# Side-chain swaps in an antibody Fv against UPF0102 protein KDK70_00660

The target was UPF0102 protein KDK70_00660 from unclassified Myxococcales, possibly a single domain of it.

Target sequence: MERIVAEHLAAHGLEIVARNYASAGAEVDLVARASAVAGAPTYVFIEVRSRSSAEHGDPAETVDRRKQRRIIRAATAWLVEHDLWERVEIRFDVVTVTGDEPPRWIPGAFEA

Starting Fv, with the heavy chain (HC, VH) and light chain (LC, VL) each numbered sequentially: VH: EVQLVESGGGLVKPGGSLKLSCAASGFTISSYGMSWVRQTPEKRLEWVAMITGRLGSTYYPDSVKGRFTISRDNAKNTLYLQMSSLRSEDTAMYYCARGLFINFFYYWGQGTLVTVSA VL: DIQMTQSPASQSASLGESVTITCLASQTVNILVAWYQQKPGKSPQLLIYAAYKLRDGVPSRFSGSGSGTKFSFKISSLQAEDFVSYYCQQADIGTATFGGGTKLEIK

Predicted starting complex, target first:
Amino acid sequence: MERIVAEHLAAHGLEIVARNYASAGAEVDLVARASAVAGAPTYVFIEVRSRSSAEHGDPAETVDRRKQRRIIRAATAWLVEHDLWERVEIRFDVVTVTGDEPPRWIPGAFEA
Amino acid sequence: EVQLVESGGGLVKPGGSLKLSCAASGFTISSYGMSWVRQTPEKRLEWVAMITGRLGSTYYPDSVKGRFTISRDNAKNTLYLQMSSLRSEDTAMYYCARGLFINFFYYWGQGTLVTVSA
Amino acid sequence: DIQMTQSPASQSASLGESVTITCLASQTVNILVAWYQQKPGKSPQLLIYAAYKLRDGVPSRFSGSGSGTKFSFKISSLQAEDFVSYYCQQADIGTATFGGGTKLEIK
Repeated sequence: MERIVAEHLAAHGLEIVARNYASAGAEVDLVARASAVAGAPTYVFIEVRSRSSAEHGDPAETVDRRKQRRIIRAATAWLVEHDLWERVEIRFDVVTVTGDEPPRWIPGAFEA
Repeated sequence: EVQLVESGGGLVKPGGSLKLSCAASGFTISSYGMSWVRQTPEKRLEWVAMITGRLGSTYYPDSVKGRFTISRDNAKNTLYLQMSSLRSEDTAMYYCARGLFINFFYYWGQGTLVTVSA
Repeated sequence: DIQMTQSPASQSASLGESVTITCLASQTVNILVAWYQQKPGKSPQLLIYAAYKLRDGVPSRFSGSGSGTKFSFKISSLQAEDFVSYYCQQADIGTATFGGGTKLEIK
């Protein structure tokens, strides 16, 4: 699942720089980098979700606030560990995979 | 060079209103978490409002919720704090501060003084 | 609301000594703690973020540690300019709570 998403993102110009990062009880599925022509690169923290067809309707595609907090904490730890805090742009994305359909990519799905 | 300059402080009576401004330069305010933090005469630091960068979601502690409103004008690169129903305990130096998506406040203005007294 | 209990409220020390300031959070805040220095008449200035990380330009005599609920801030080899006030702050998402402050005074 995450491998399919990673390949999809890479095909669209994001460089995957970490997978299944975990720190201090928090985790994020993928970390990617979008290079900028000028200025600082953007680091993208991605939550990968799977669902069978339309059984959830859709507000379920939003990540609940408790899960968002865990992802945000993991992103903070990752940026600090790599000396990137306050030096890069960041974004939080959600990618949903439903059965055999192409991944549904929601850039900027939530914000801290 | 990042700069934050607060203005709009002054003397106001209890129950009154006041609007503070923070002019930002050297960065785009809609890319960062912006906050107001006050320091009381007893030197306690209290965060009183935050607005998130991209989505503009707002957060307040219970002590000011319903009385204070943070807002911004992205075209003027300016942050605001609308204060109403002011009380004597709102007397403080009010700072504009910049974080990222976590409130590690890297940059602070020099503050604007608000005095609430009869 | 998360409370930050900072101790001591004041501390006396001599040049060249070391001091440690402690903050206790009322619930876990992971590593989301910052430490600030405030000189008289000035706004606070960030020294340490994410519990242990020094902001660029901060002298290495300053250090921070801790995670979860207990956090420590240490100044080694005290210099004359260090005898000012210090605050901890939790930085959990959508909130910020400061400790009560510590005034460091020269003996």

All structures and binding effects described here were computed, and none was measured.

1. For HC Y106E, the predicted change in binding was a large decrease. In the parent, the best design so far, this CDR-H3 tyrosine lay against target W85 and E86. The variant could not be placed reliably, but glutamate would remove an aromatic surface and bring negative charge near target E86, both plausible costs. The starting design remained the parent.

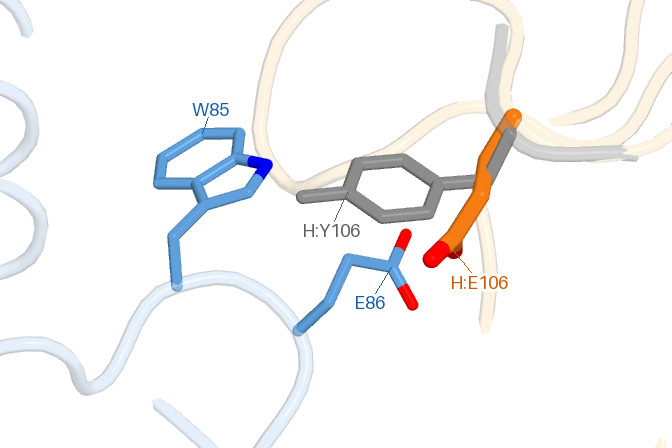
HC Y106E overlaid on the parent's pose near target W85 and E86, with the old side chain gray, the new one orange and target residues blue. These views use one predicted model apiece and draw its polar contacts as dashes; the text follows the consensus of the predictions, so the two can differ.

2. With HC R54K/F101M, the modelled complex seemed far more loosely bound. HC R54, in CDR-H2, had hydrogen-bonded to the backbone of target G108. HC F101, in CDR-H3, had filled a hydrophobic patch of target I72, L79, W85, I90, F92 and A112. Flexible methionine may fill that patch less well than a ring, but the pose was uncertain and the swaps could not be judged separately. Both were dropped.

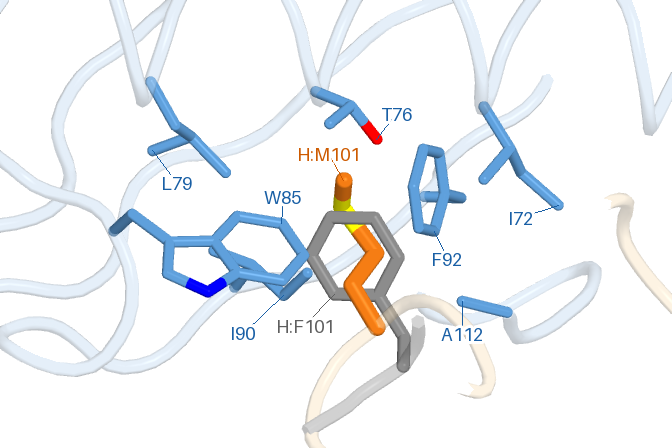
HC F101M among target I72, L79, W85, I90 and F92.

3. HC R54M was probably a worse binder, by prediction, and was discarded. Methionine cannot donate arginine's hydrogen bond to the backbone of target G108, and it also removes a positive charge near target E111. Without a dependable pose, it was unclear whether either loss mattered.

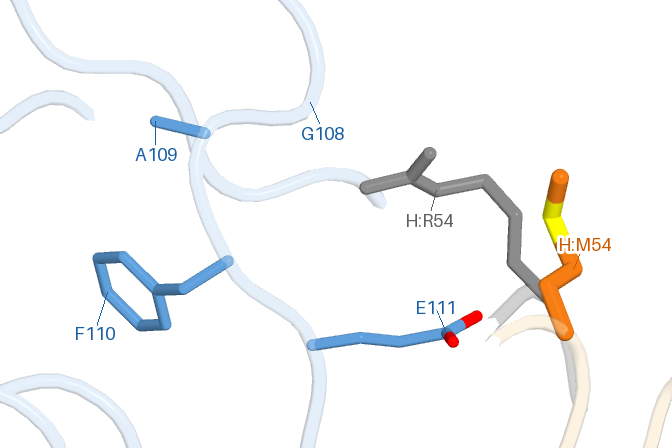
HC R54M beside target G108 through E111.

4. Predicted binding under HC G99D/F104Y was severely impaired. In the parent's CDR-H3, G99 only grazed target E86, while F104 rested on target W85. Aspartate could repel that glutamate or strain the loop, and tyrosine adds a polar hydroxyl to a hydrophobic contact. No trustworthy structure emerged to distinguish these possibilities, and the parent stood.

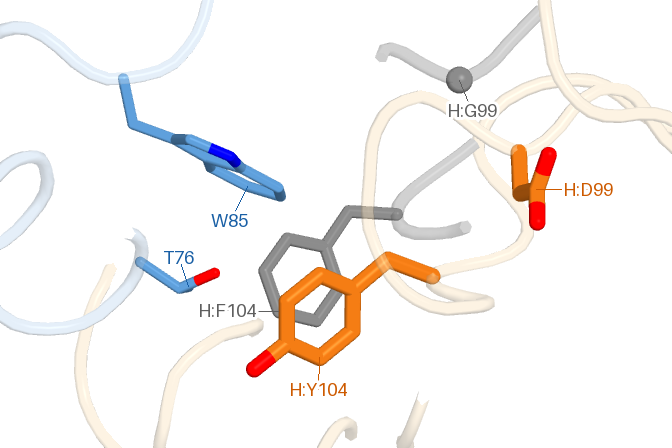
HC G99D/F104Y with target T76 and W85.

5. For LC A50Y, the computed effect was a steep fall in binding. This small CDR-L2 residue had sat against V80 on a target helix. A tyrosine ring may have been too bulky for the gap, although the variant's placement was too uncertain to show a clash. Alanine was retained.

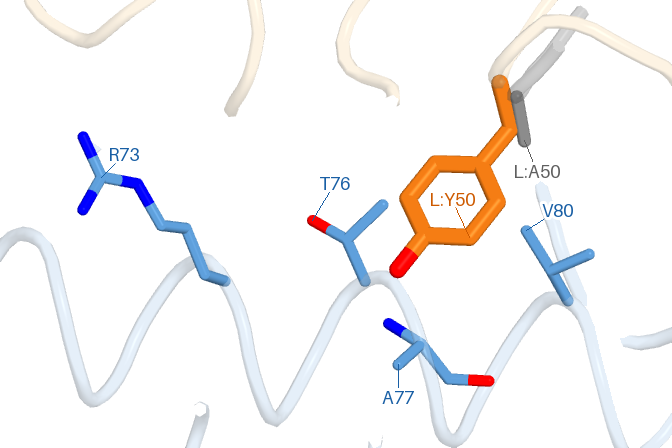
LC A50Y facing target R73, T76, A77 and V80.

6. With HC Y32W and LC D92S together, the predicted complex looked much looser. HC Y32, in CDR-H1, had only brushed target E86 and E89, whereas LC D92, in CDR-L3, formed salt bridges with target R69 and R73. Losing that charge pairing was the more obvious explanation, but the pose was unresolved and the larger tryptophan could also have contributed. Neither swap was kept.

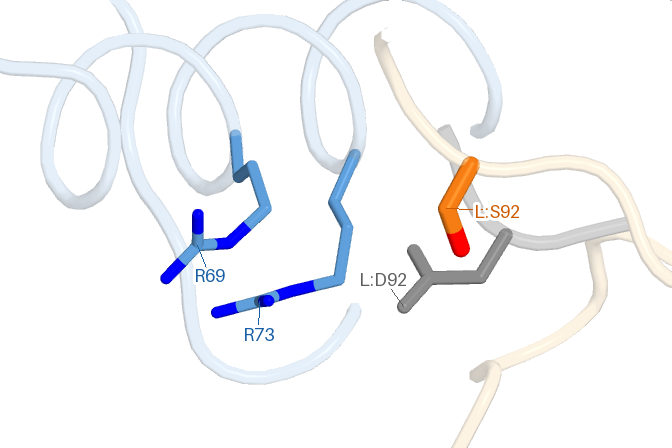
LC D92S near target R69 and R73.

7. LC K53G came out as a likely weaker binder in the modelling. This CDR-L2 lysine had done double duty, laying its side chain against target V80 and pairing its charge with target D83. Glycine can do neither, which probably explained the decline, though the new contacts could not be established. The parent was unchanged.

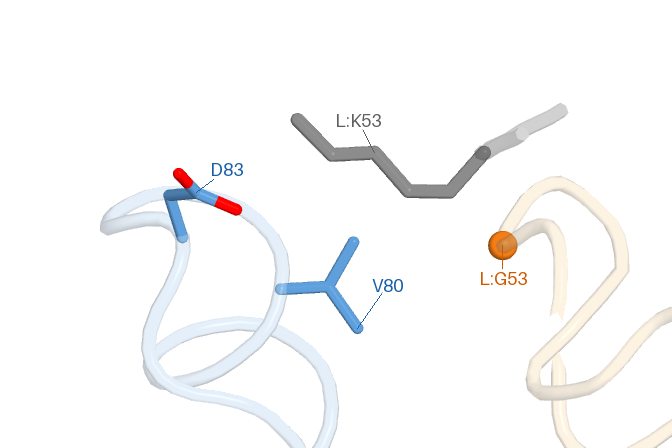
LC K53G near target V80 and D83.

8. Predicted binding under HC R54Y was essentially preserved. Tyrosine gave up the hydrogen bond to target G108 but packed against both G108 and E111, and its backbone still hydrogen-bonded to target E111. Arginine's charge was therefore apparently dispensable, with a ring perhaps compensating in a way methionine had not. With no clear gain, the parent kept arginine.

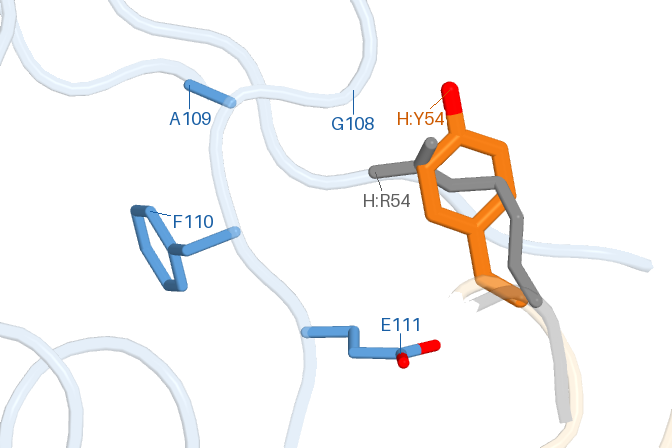
HC R54Y beside target G108 through E111.

9. For HC F104Y alone, the predicted change was a large loss of binding. This isolated a swap from variant 4 and showed that it could do the damage without HC G99D. The parent's ring lay on target W85, where an added hydroxyl might be crowded or buried without a partner. No reliable pose confirmed this, and phenylalanine stayed.

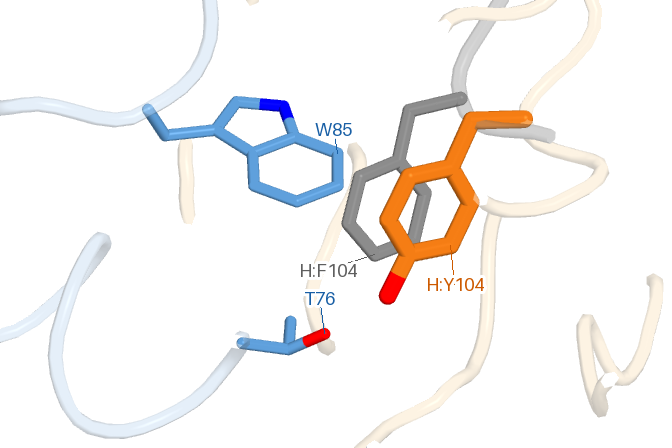
HC F104Y near target T76 and W85.

10. With HC I102A, the computed complex appeared far less tightly bound. The CDR-H3 isoleucine had touched target I72 and W85, alongside HC F101. Trimming it to a methyl group would probably leave a gap in this hydrophobic cluster, though the variant's structure remained in doubt. The swap was rejected.

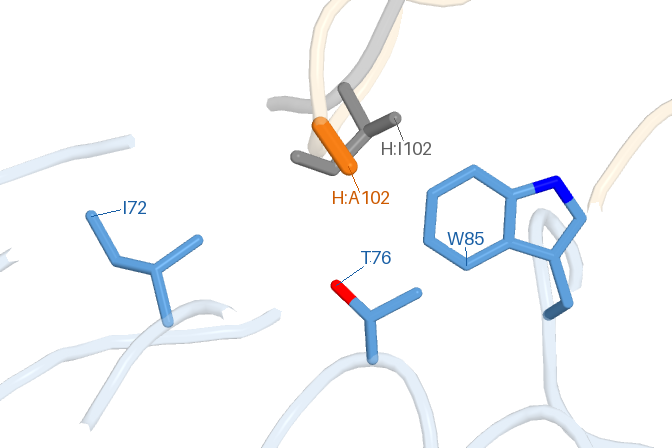
HC I102A near target I72, T76 and W85.

11. HC R54W/G56R was predicted to be a much poorer binder and was set aside. HC R54 had contacted target G108 and E111, and HC G56 had scarcely reached E111. Because tyrosine was tolerated at HC 54, an aromatic ring as such was unlikely to be the problem. Tryptophan's extra bulk or the loss of a flexible glycine might have disturbed CDR-H2, but no convincing pose was available to check.

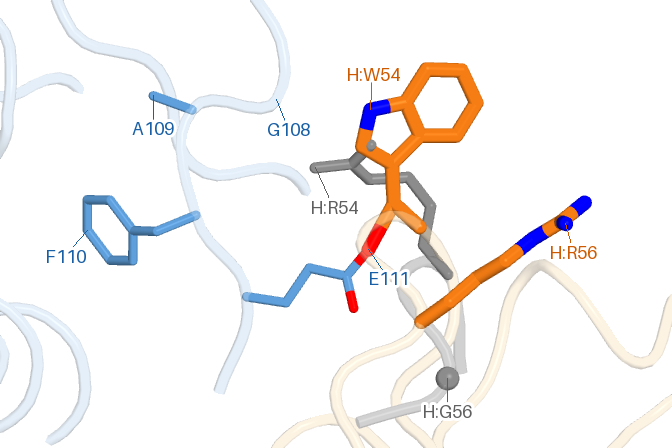
HC R54W/G56R beside target G108 through E111.

12. Predicted binding under LC I93D was improved. The CDR-L3 isoleucine had packed against target R69, I72 and A112, with a backbone hydrogen bond to R69. Aspartate kept only the packing on R69 and added a salt bridge to it, while HC F101 gained contact with target T76. A second acid beside LC D92 seemed to suit this arginine-rich helix better than a hydrophobic group. The variant became the parent.

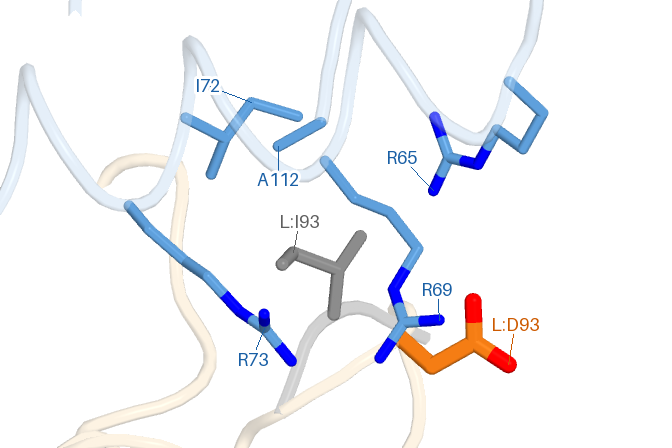
LC I93D with target R65, R69, I72, R73 and A112.

13. For LC N30K/D93N, the modelled change was a sharp drop in binding. LC N30, in CDR-L1, had hydrogen-bonded to the backbone of target A24 and leaned on target R73. Lysine would put positive charge by that arginine, while asparagine at LC 93 would forfeit the salt bridge to target R69. Either could have hurt, and the pose was too uncertain to tell. The parent was retained.

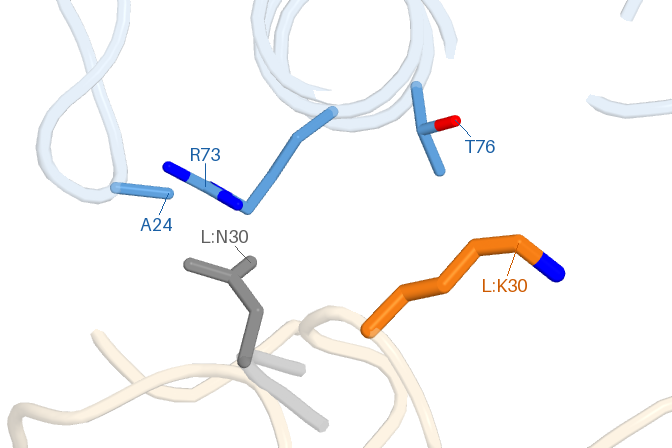
LC N30K near target A24, R73 and T76.

14. With HC G53R/F101I, the predicted complex seemed more loosely bound. Where glycine had only skimmed target E111, arginine made a salt bridge to target E89 and a hydrogen bond to the backbone of target I90. HC R54 also gained a salt bridge to target E111. Isoleucine, however, kept only target W85, I90 and A112, losing phenylalanine's reach to I72, A75, T76, L79 and F92. The lost packing plausibly outweighed the polar gains, though the swaps were not separated. Neither was carried forward.

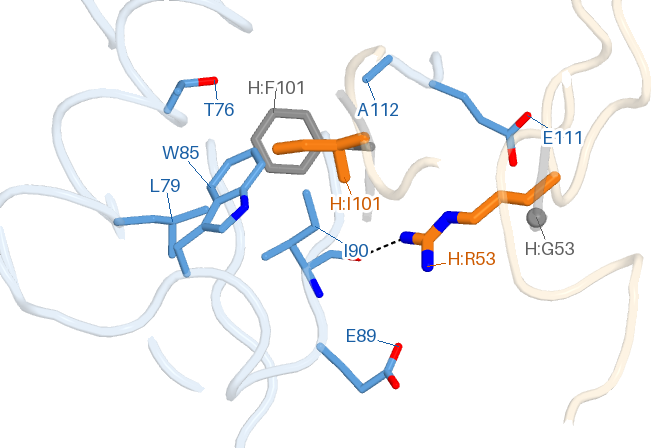
HC G53R/F101I with target L79, W85, E89, I90 and E111.

15. LC N30Y was probably a neutral change for predicted binding. Tyrosine lost the hydrogen bond to the backbone of target A24 but lay against target A24, G25 and R73. Added packing apparently balanced the lost bond, suggesting room for a larger uncharged residue here. The parent kept asparagine.

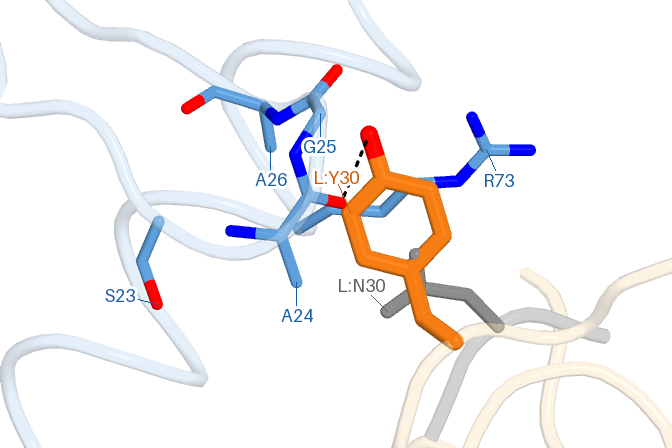
LC N30Y beside target S23 through A26 and R73.

16. Predicted binding under HC G53P with LC N30S was strengthened. Proline, like the glycine before it, hardly met target E111. Serine preserved asparagine's hydrogen bond to target A24 and its packing on R73, and neighbouring LC I31 gained contact with A24. These small differences did not clearly explain the result. Proline may have stiffened CDR-H2, or serine may have let CDR-L1 settle closer. Both swaps entered the new parent.

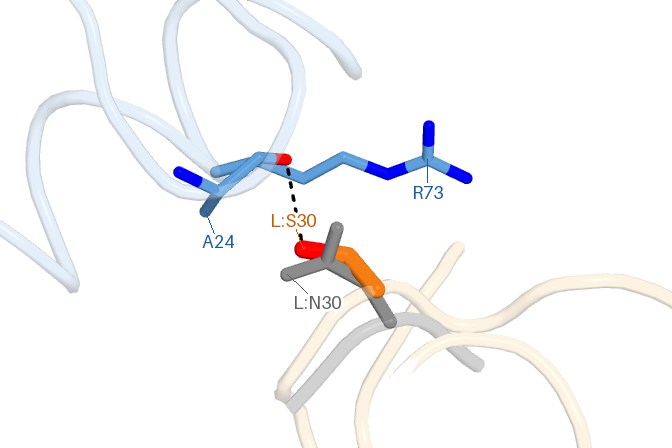
LC N30S near target A24 and R73.

17. For HC L100Y, the computed change in binding was an increase. Tyrosine kept leucine's packing on target W85 and E86 and reached on to V88, touching it and hydrogen-bonding to its backbone. Elsewhere, LC Q27 gained a hydrogen bond to target R69, and HC F101 lost contact with target A112. A longer side chain with a polar tip seemed to suit this target loop, which offered both a packing surface and an accessible backbone. The swap was kept.

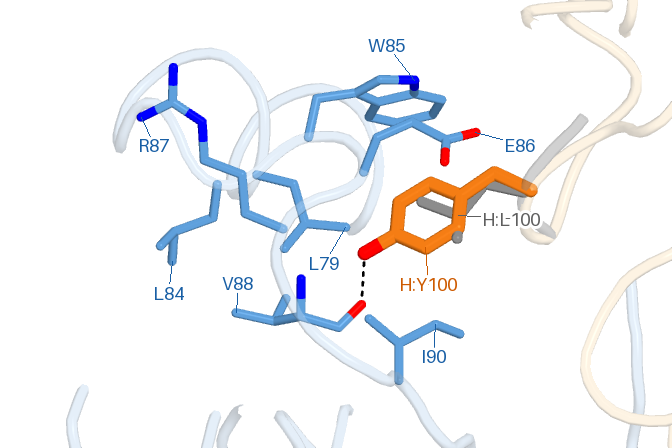
HC L100Y beside target L84 through V88, with L79 and I90.

The best design combined HC G53P/L100Y with LC N30S/I93D. It was predicted to bind far better than the starting Fv, with a confidently modelled interface.

Final sequence: VH: EVQLVESGGGLVKPGGSLKLSCAASGFTISSYGMSWVRQTPEKRLEWVAMITPRLGSTYYPDSVKGRFTISRDNAKNTLYLQMSSLRSEDTAMYYCARGYFINFFYYWGQGTLVTVSA VL: DIQMTQSPASQSASLGESVTITCLASQTVSILVAWYQQKPGKSPQLLIYAAYKLRDGVPSRFSGSGSGTKFSFKISSLQAEDFVSYYCQQADDGTATFGGGTKLEIK

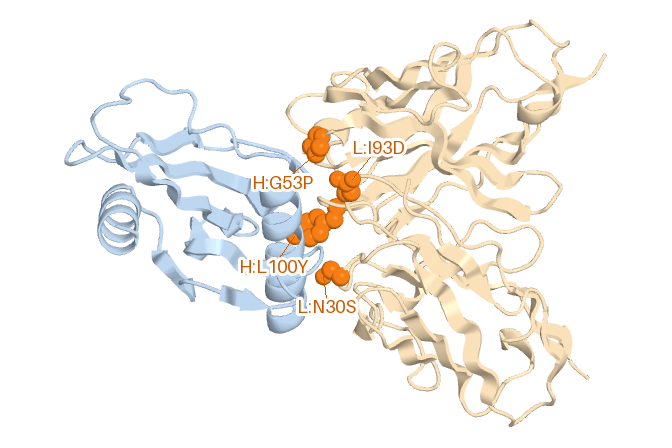
The final complex, with the target pale blue, the binder pale orange and side chains that differ from the start as orange spheres.

The predictions favored a hydrophobic CDR-H3 gathered around target W85. HC F101 covered the adjoining patch of target I72, L79, I90 and F92, supported by isoleucine at HC 102, phenylalanine at HC 104 and tyrosine at HC 106. Tyrosine at HC 100 added a bond to the backbone of target V88.

Around that core, the models favored complementary charges. Aspartates at LC 92 and 93 met target R65, R69 and R73, and LC K53 paired with target D83. HC R98 and LC D56, never varied, paired with target E86 and R87 respectively. CDR-H2 held target E111 largely through backbone hydrogen bonds, with arginine or tyrosine acceptable at HC 54. Proline at HC 53 and serine at LC 30 were favored as a pair.

The predictions argued against shrinking HC 102, adding a hydroxyl at HC 104, placing an acid at HC 106, using methionine at HC 54, putting a bulky ring at LC 50 or stripping the side chain from LC 53. Replacing HC F101 or neutralizing the CDR-L3 aspartates also looked unfavorable, although that evidence came only from paired swaps.